Editing a nanobody against a YlbF family regulator

An arginine projects from one helix of the target, a YlbF family regulator from Erysipelotrichia, and meets both a glutamate pair and a tyrosine of the starting nanobody. The structures here are models, and every statement about binding is a prediction from a computed interface, not a measurement.

Target sequence: MDKSVYVLAMELKQFLKEDCRLQLLDKLEIAMNQNAEVMALAYQKDIAVMEYSTTLNHFPNDAEVTVKARQQLFQKKKALDEHPLVRQYLSAYSEVRDLYFTISKILFGDLSFKMKEHP

Starting nanobody: QVQLVESGGGVVQPGRSLRLSCAASGSISIIDEMGWYRQAPGKQRELVASIIVLENKKNYADSVKGRFTISRDNSKNTMYLQMNSLKPEDTAVYYCYAETFGTFGFSRPGDNGYWGQGTQVTVSS

In silico complex, binder last:
């Protein structure tokens, strides 16, 4: 075999370390964690997620308490997502998600389809 | 954990319609975003349509605007893609995806994302 699958995997890891999309995501994540306004908005959104999750475990979707918790999560998530720094992060996040989907399909899609050819 | 099951793919003639379904099941996780990607053999994958669930905010690729409609049925936790006026260039495997809210802090791509196995859509005479 010309190159081992292990060597090829390590080469892919090296390319990903240098990928500008991943580097931008890392930079923006650090910037958000250092921004007090963003961290306060993120905390408020995280609390709203927890409260809504709790109501879904105990109440029907159309119960008043569940509807109110969903409305709170909507408002807190919107406030976070509209912050200029968070918008940049979400754009970078989407590009990295797209990259990971493409890599996964290249690496694993054909292998699982082809395995039935080896009795 | 969330499991996604696509259905509704098939072989159709140009100009016809198909409706894809994506049923989400599994543990109680709050879905943030759902959508459809497609990939033809030898081509880059393409975002087709997405919906940010809490906002009911829908986005479409330019190539499908006016022809495809994404929708969601909250009571069944099911997302649909109505595909009208199908063209041969719509031939692809269509993948459902969903993203849930993560734990406290900022999640990385892939931490809360889920993908279906895909359903084939073939548009040919």
């Amino acid at each position: 075999m010309d190159k081992s699958v292990y060597v090829l995997a390590m080469e892919l890891k090296q390319f990903l370390k240098e990928d500008c999309r991943l580097q931008l995501l890392d930079k923006l994540e650090i910037a958000m964690n250092q921004n007090a306004e963003v961290m306060a908005l993120a905390y408020q959104k995280d609390i709203a997620v927890m409260e809504y999750s709790t109501t879904l475990n105990h109440f029907p979707n159309d119960a008043e308490v569940t509807v109110k918790a969903r409305q709170q999560l909507f408002q807190k998530k919107k406030a976070l997502d509209e912050h200029p720094l968070v918008r940049q992060y979400l754009s970078a996040y989407s590009e990295v998600r797209d990259l990971y989907f493409t890599i996964s399909k290249i690496l694993f899609g054909d292998l699982s389809f082809k395995m039935k050819e080896h009795p | 954990q969330v499991q996604l099951v696509e259905s509704g793919g098939g072989v159709v003639q140009p100009g016809r319609s198909l409706r894809l379904s994506c049923a989400a099941s599994g543990s109680i996780s709050i879905i943030d975003e759902m959508g459809w990607y497609r990939q033809a053999p030898g081509k880059q994958r393409e975002l087709v349509a997405s919906i940010i669930v809490l906002e009911n905010k829908k986005n479409y690729a330019d190539s499908v605007k006016g022809r495809f409609t994404i929708s969601r049925d909250n009571s069944k936790n099911t997302m649909y893609l109505q595909m009208n006026s199908l063209k041969p260039e719509d031939t692809a495997v269509y993948y459902c995806y969903a993203e849930t809210f993560g734990t406290f802090g900022f999640s990385r791509p892939g931490d809360n994302g889920y993908w279906g196995q895909g359903t084939q859509v073939t548009v040919s005479s």

Numbering runs sequentially along each chain rather than following an antibody scheme. The arginine is target Arg97, which forms salt bridges with binder Glu33 and Glu99. All edits are to the binder, and each round starts from the best design so far. Edits carry forward only when the variant ranks higher.

Round 1. Changing glutamate 55 to aspartate, proline 109 to methionine and glycine 110 to tyrosine is predicted to weaken binding sharply. The variant has no reliable pose to inspect. In the starting design, CDR3 Pro109 nestles among target Leu25, Tyr93, Val96, Arg97 and Tyr100. Losing its rigid ring while adding a bulky neighbour may unsettle the loop.

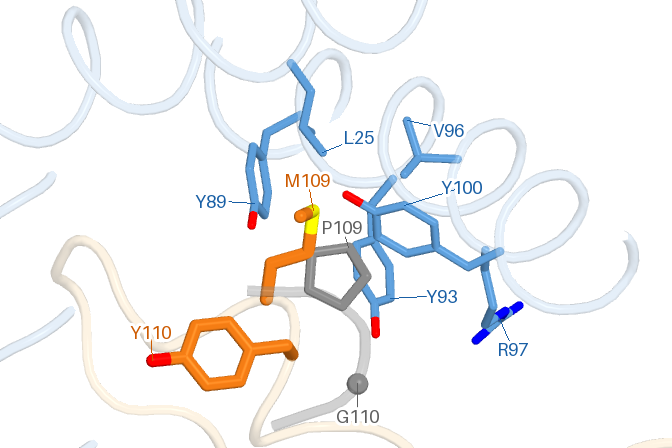
Proline 109 to methionine and glycine 110 to tyrosine near target Leu25, Tyr93 and Tyr100, with old side chains gray, new ones orange and target residues blue. The close-ups each come from a single predicted structure, whose polar contacts are dashed; the text follows the consensus of the predictions, so the two can differ.

Round 2. With glutamate 55 to leucine and asparagine 56 to glycine, both in CDR2, the design ranks higher. Glu55 lies against target Phe74 but brings its negative charge close to target Asp81. Leucine keeps the ring contact, adds target Lys78 and removes the likely repulsion. Position 56 has no lasting contact either way, though glycine could affect the loop's shape. Both edits carry forward.

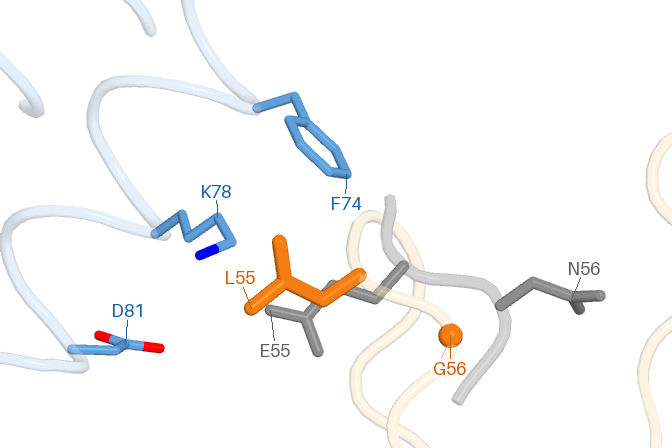
Glutamate 55 to leucine and asparagine 56 to glycine, with target Phe74, Lys78 and Asp81.

Round 3. Glutamate 33 to tyrosine and threonine 103 to histidine leave predicted binding about the same. In CDR1, Tyr33 trades the salt bridge with target Arg97 for packing and a hydrogen bond, apparently an even exchange. His103, like threonine, only grazes target Asp46.

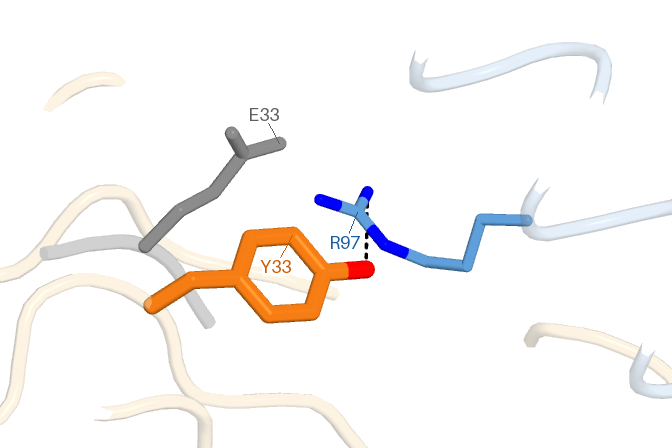
Glutamate 33 to tyrosine, with target Arg97.

Round 4. The combination of leucine 54 to isoleucine, tyrosine 97 to phenylalanine and glycine 113 to leucine is predicted to strengthen binding. Ile54 keeps target Arg70 and Leu73 and also reaches Phe74 and Lys77. In CDR3, binder Phe97 loses a hydrogen bond to target Arg97 but still rests against it, now joined by Leu113. Arginine and lysine have long carbon stems that suit nonpolar partners, so broader packing may explain the gain. All three edits are kept.

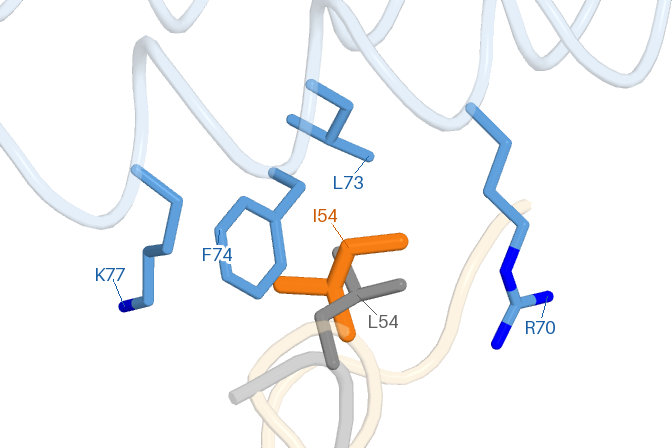
Leucine 54 to isoleucine, with target Arg70, Leu73, Phe74 and Lys77.

Round 5. After isoleucine 54 to leucine, threonine 103 to glycine, phenylalanine 106 to valine and leucine 113 to aspartate, the design ranks far lower. No dependable pose emerges. The edits disturb packing at target Phe74, Met32 and Arg97 at once, and the cause cannot be singled out.

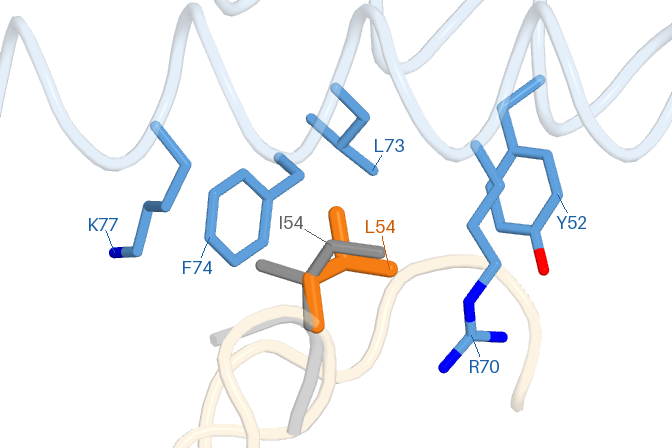
Isoleucine 54 to leucine, laid onto the earlier design's pose, with target Arg70, Leu73, Phe74 and Lys77.

Round 6. Isoleucine 54 to leucine, leucine 55 to glutamate, phenylalanine 97 to tyrosine and threonine 103 to glycine are together predicted to weaken binding greatly. Leu54 lets go of target Lys77, and Glu55 loses both Lys77 and Lys78. Binder Tyr97 only brushes target Arg97, while position 103 remains marginal. Much of the packing gained earlier is undone, which probably accounts for the drop.

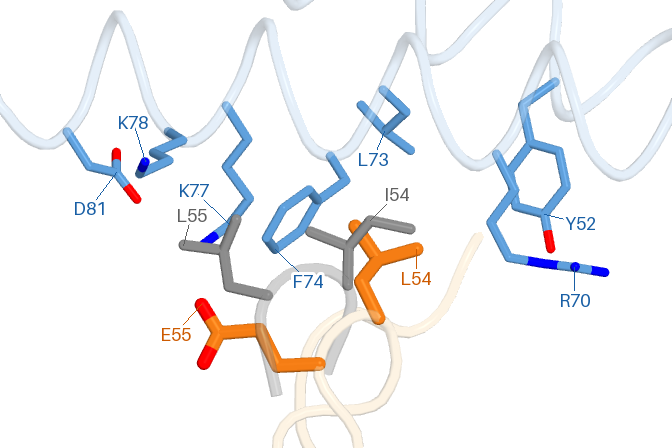
Isoleucine 54 to leucine and leucine 55 to glutamate, with target Leu73, Phe74, Lys77, Lys78 and Asp81.

Round 7. The ranking holds level with leucine 55 to isoleucine, phenylalanine 104 to methionine and arginine 108 to alanine. Ile55 covers the same target Phe74, Lys77 and Lys78 as leucine, and Met104 finds target Tyr43. Ala108 gives up target Leu25 and the salt bridges to Asp26 and Glu29. Those bridges may be worth little, or the other edits may compensate.

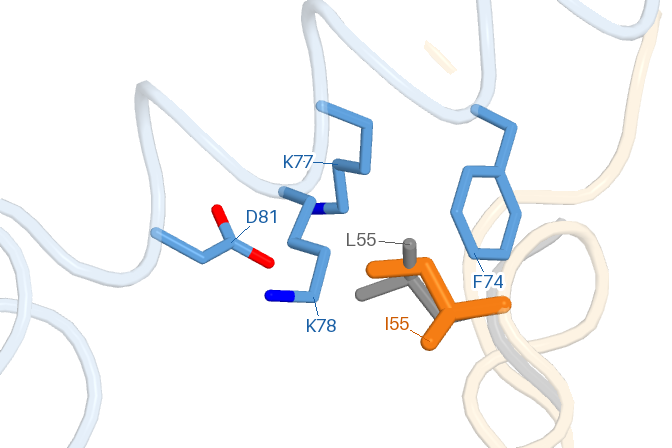
Leucine 55 to isoleucine, with target Phe74, Lys77, Lys78 and Asp81.

Round 8. Changing isoleucine 30 to phenylalanine, arginine 108 to glutamate and proline 109 to glycine ranks the variant far lower. Its placement is uncertain, so explanations rest on the old contacts. A ring at CDR1 position 30 could crowd target Val49, Tyr52 and Ser53. Glu108 would face the like charges of target Asp26 and Glu29, and Gly109 has no side chain to offer target Tyr93 and Tyr100.

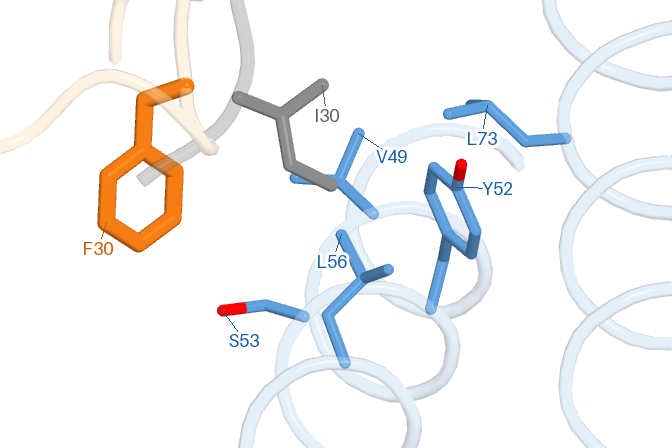
Isoleucine 30 to phenylalanine, laid onto the earlier design's pose, with target Val49, Tyr52 and Ser53.

Round 9. Predicted binding weakens markedly with aspartate 32 to glutamate, leucine 55 to methionine and phenylalanine 97 to threonine. Glu32 preserves the salt bridge to target Lys77, but its longer side chain approaches the negative target Asp81. Met55 retains only target Phe74, and binder Thr97 falls short of target Arg97. Repulsion and thinner packing may both contribute.

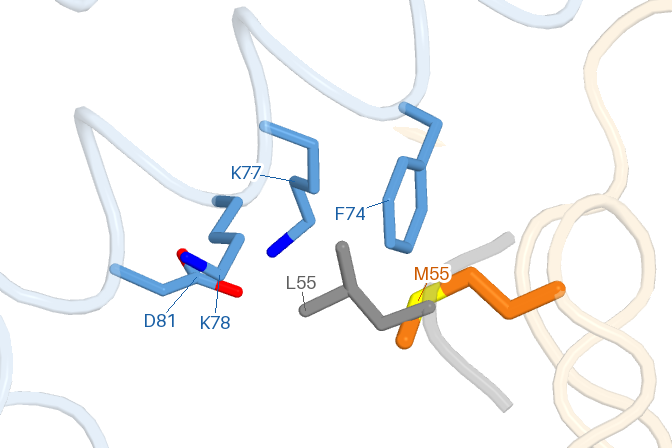
Leucine 55 to methionine, with target Phe74, Lys77, Lys78 and Asp81.

Round 10. Phenylalanine 104 to tyrosine, phenylalanine 106 to isoleucine and glycine 110 to valine make little difference to the ranking. Ile106 stays on target Met32 and swaps Tyr89 for Leu80, so an aromatic ring seems unnecessary there. Tyr104 and Val110 merely skim target Asp46 and Tyr100, respectively.

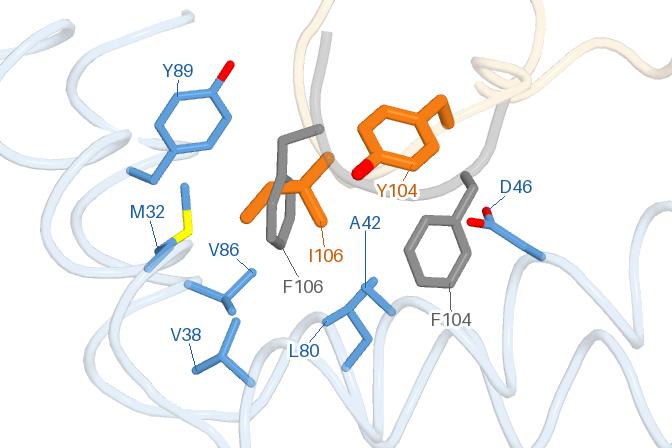
Phenylalanine 106 to isoleucine and phenylalanine 104 to tyrosine, with target Met32, Asp46, Leu80 and Tyr89.

Round 11. With valine 53 to tryptophan, leucine 55 to tyrosine, phenylalanine 104 to tyrosine and serine 107 to tryptophan, predicted binding is essentially unchanged. Tyr55 keeps leucine's partners and hydrogen-bonds to target Asp81. Trp107 spreads over target Glu29, Met32, Val38, Ala42 and Tyr89 and hydrogen-bonds to Asn33. Trp53 and Tyr104 contribute little contact. The contacts do not explain why this larger interface brings no gain.

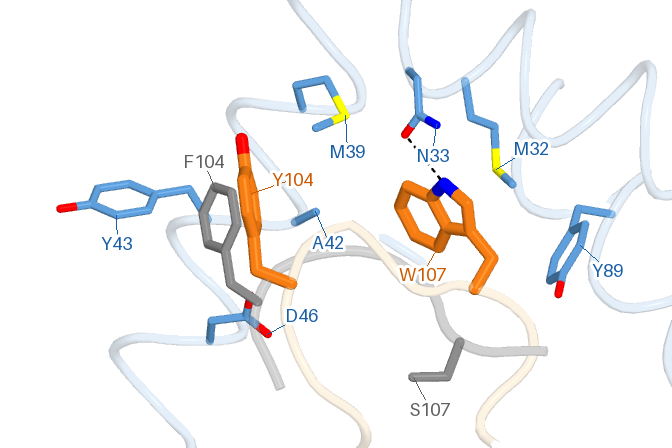
Serine 107 to tryptophan and phenylalanine 104 to tyrosine, with target Met32, Asn33, Ala42, Asp46 and Tyr89.

Round 12. The variant carrying glutamate 33 to tyrosine, phenylalanine 104 to histidine, glycine 105 to aspartate and proline 109 to serine ranks much lower. It has no trustworthy pose. Tyr33 is tolerated in round 3, so suspicion falls on CDR3, where Asp105 would put a negative charge near target Asp46 and Ser109 removes the proline ring.

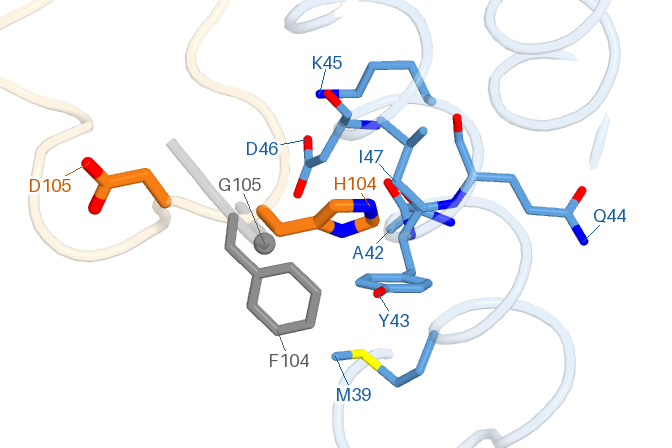
Phenylalanine 104 to histidine and glycine 105 to aspartate, laid onto the earlier design's pose, with target Ala42, Lys45 and Asp46.

Round 13. Leucine 55 to glutamate with proline 109 to glycine is predicted to weaken binding. Glu55 again holds only target Phe74. Gly109 loses target Tyr93 and scarcely reaches Tyr100, which binder Leu113 now touches. Either loss of nonpolar packing could be responsible.

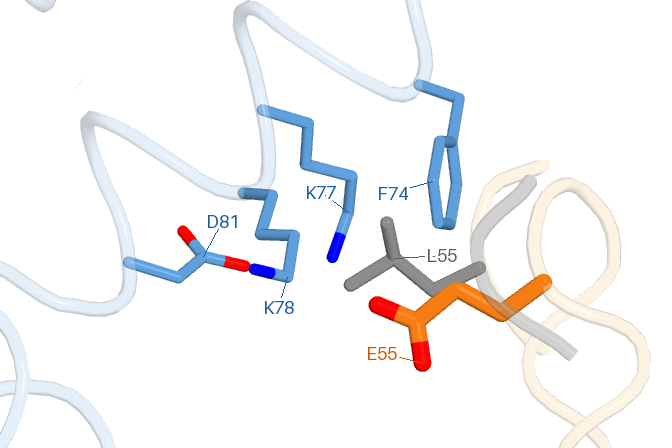
Leucine 55 to glutamate, with target Phe74, Lys77, Lys78 and Asp81.

Round 14. Changing isoleucine 30 to valine, threonine 103 to leucine, glycine 105 to asparagine and phenylalanine 106 to valine ranks the design higher. Val30 keeps target Val49 and Ser53 but loses Tyr52. Leu103 settles against target Asp46, and Asn105 hydrogen-bonds to target Asn33. Val106 leaves the interface, while binder Phe104 now lies on target Met32, Met39 and Ala42, with a backbone hydrogen bond to Asp46. CDR3 appears to rearrange, handing the methionine patch to another ring. All four edits carry forward.

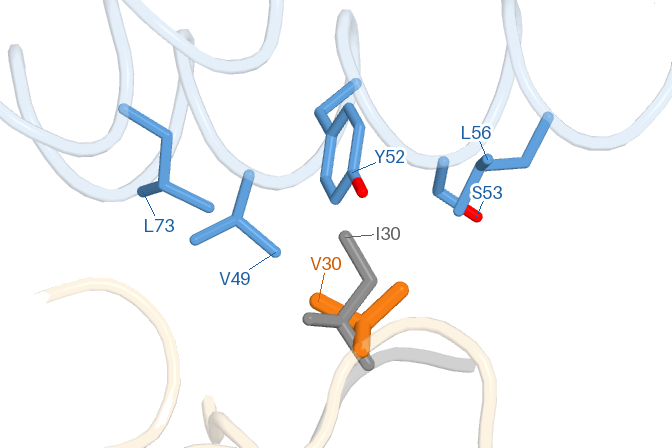
Isoleucine 30 to valine, with target Val49, Tyr52 and Ser53.

Round 15. Isoleucine 54 to leucine, phenylalanine 97 to tyrosine, asparagine 105 to glycine and valine 106 to phenylalanine bring a large fall in predicted binding. Leu54 loses target Phe74 and Lys77, binder Tyr97 hardly meets target Arg97, and the hydrogen bond from position 105 disappears. Phe106 takes target Met32 and Met39 from binder Phe104, so its contacts seem largely to replace existing ones.

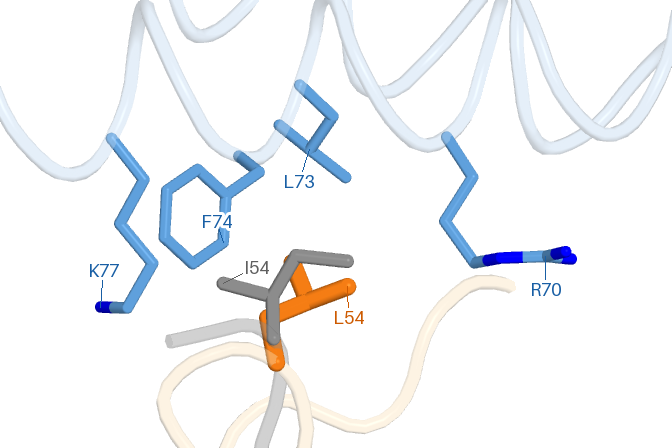
Isoleucine 54 to leucine, with target Arg70, Leu73, Phe74 and Lys77.

Round 16. With leucine 55 to serine and phenylalanine 104 to asparagine, the design ranks far lower. Ser55 touches only target Phe74. Asn104 keeps the backbone bond to target Asp46 but abandons Met32, Met39 and Ala42, and binder Asn105 loses its bond to target Asn33. Smaller polar side chains probably leave both patches poorly covered.

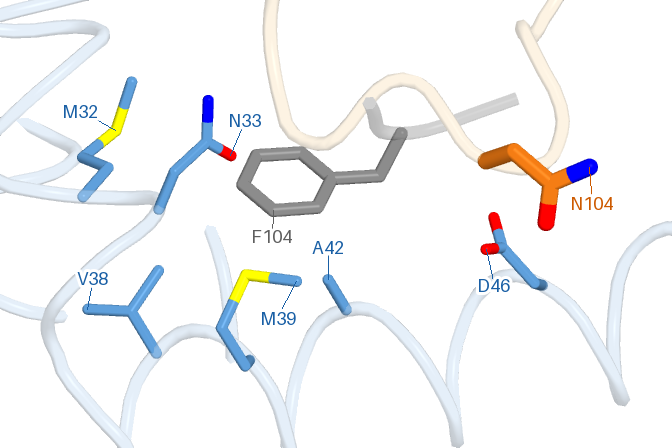
Phenylalanine 104 to asparagine, with target Met32, Asn33, Met39, Ala42 and Asp46.

The best design overall comes from round 14 and also holds the edits of rounds 2 and 4. It ranks far higher than the start, with a confidently modelled interface.

Final nanobody: QVQLVESGGGVVQPGRSLRLSCAASGSISVIDEMGWYRQAPGKQRELVASIIVILGKKNYADSVKGRFTISRDNSKNTMYLQMNSLKPEDTAVYYCFAETFGLFNVSRPGDNLYWGQGTQVTVSS

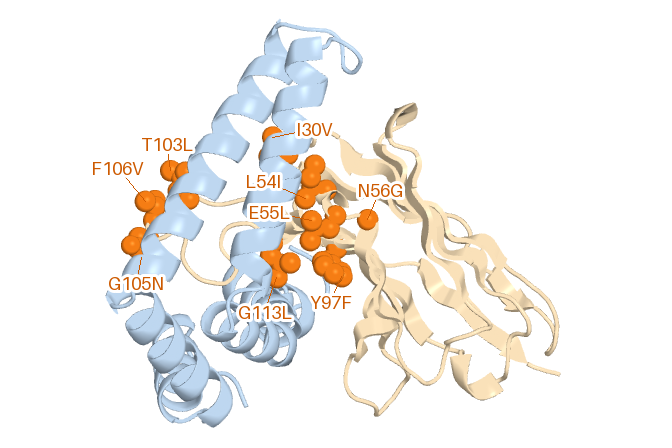
The final complex, with the target pale blue, the binder pale orange and side chains that differ from the start as orange spheres.

The predictions favor nonpolar packing along the target's helices, with a few charged partners. Because the edits come in groups, each preference is an inference. Around target Phe74, Lys77 and Lys78, they favor isoleucine at binder 54 and leucine at 55, where isoleucine and tyrosine also appear acceptable. Target Arg97 suits binder Phe97 and Leu113 alongside the salt bridges from Glu33 and Glu99. Binder Pro109 covers target Tyr93 and Tyr100, and every variant replacing it ranks lower. Target Met32, Met39 and Ala42 suit a hydrophobic CDR3 side chain, here Phe104, flanked by Leu103 and the hydrogen-bonding Asn105.

Binder Phe101, against target Val49, Leu73 and Lys77, and framework Tyr95 and Trp115, against target Phe101, also carry the modelled interface but are never edited. The predictions argue against negative charges near target Asp81, and more tentatively near Asp46, Asp26 and Glu29. They also disfavor small polar replacements for the packing residues, and they do not reward added bulk for its own sake.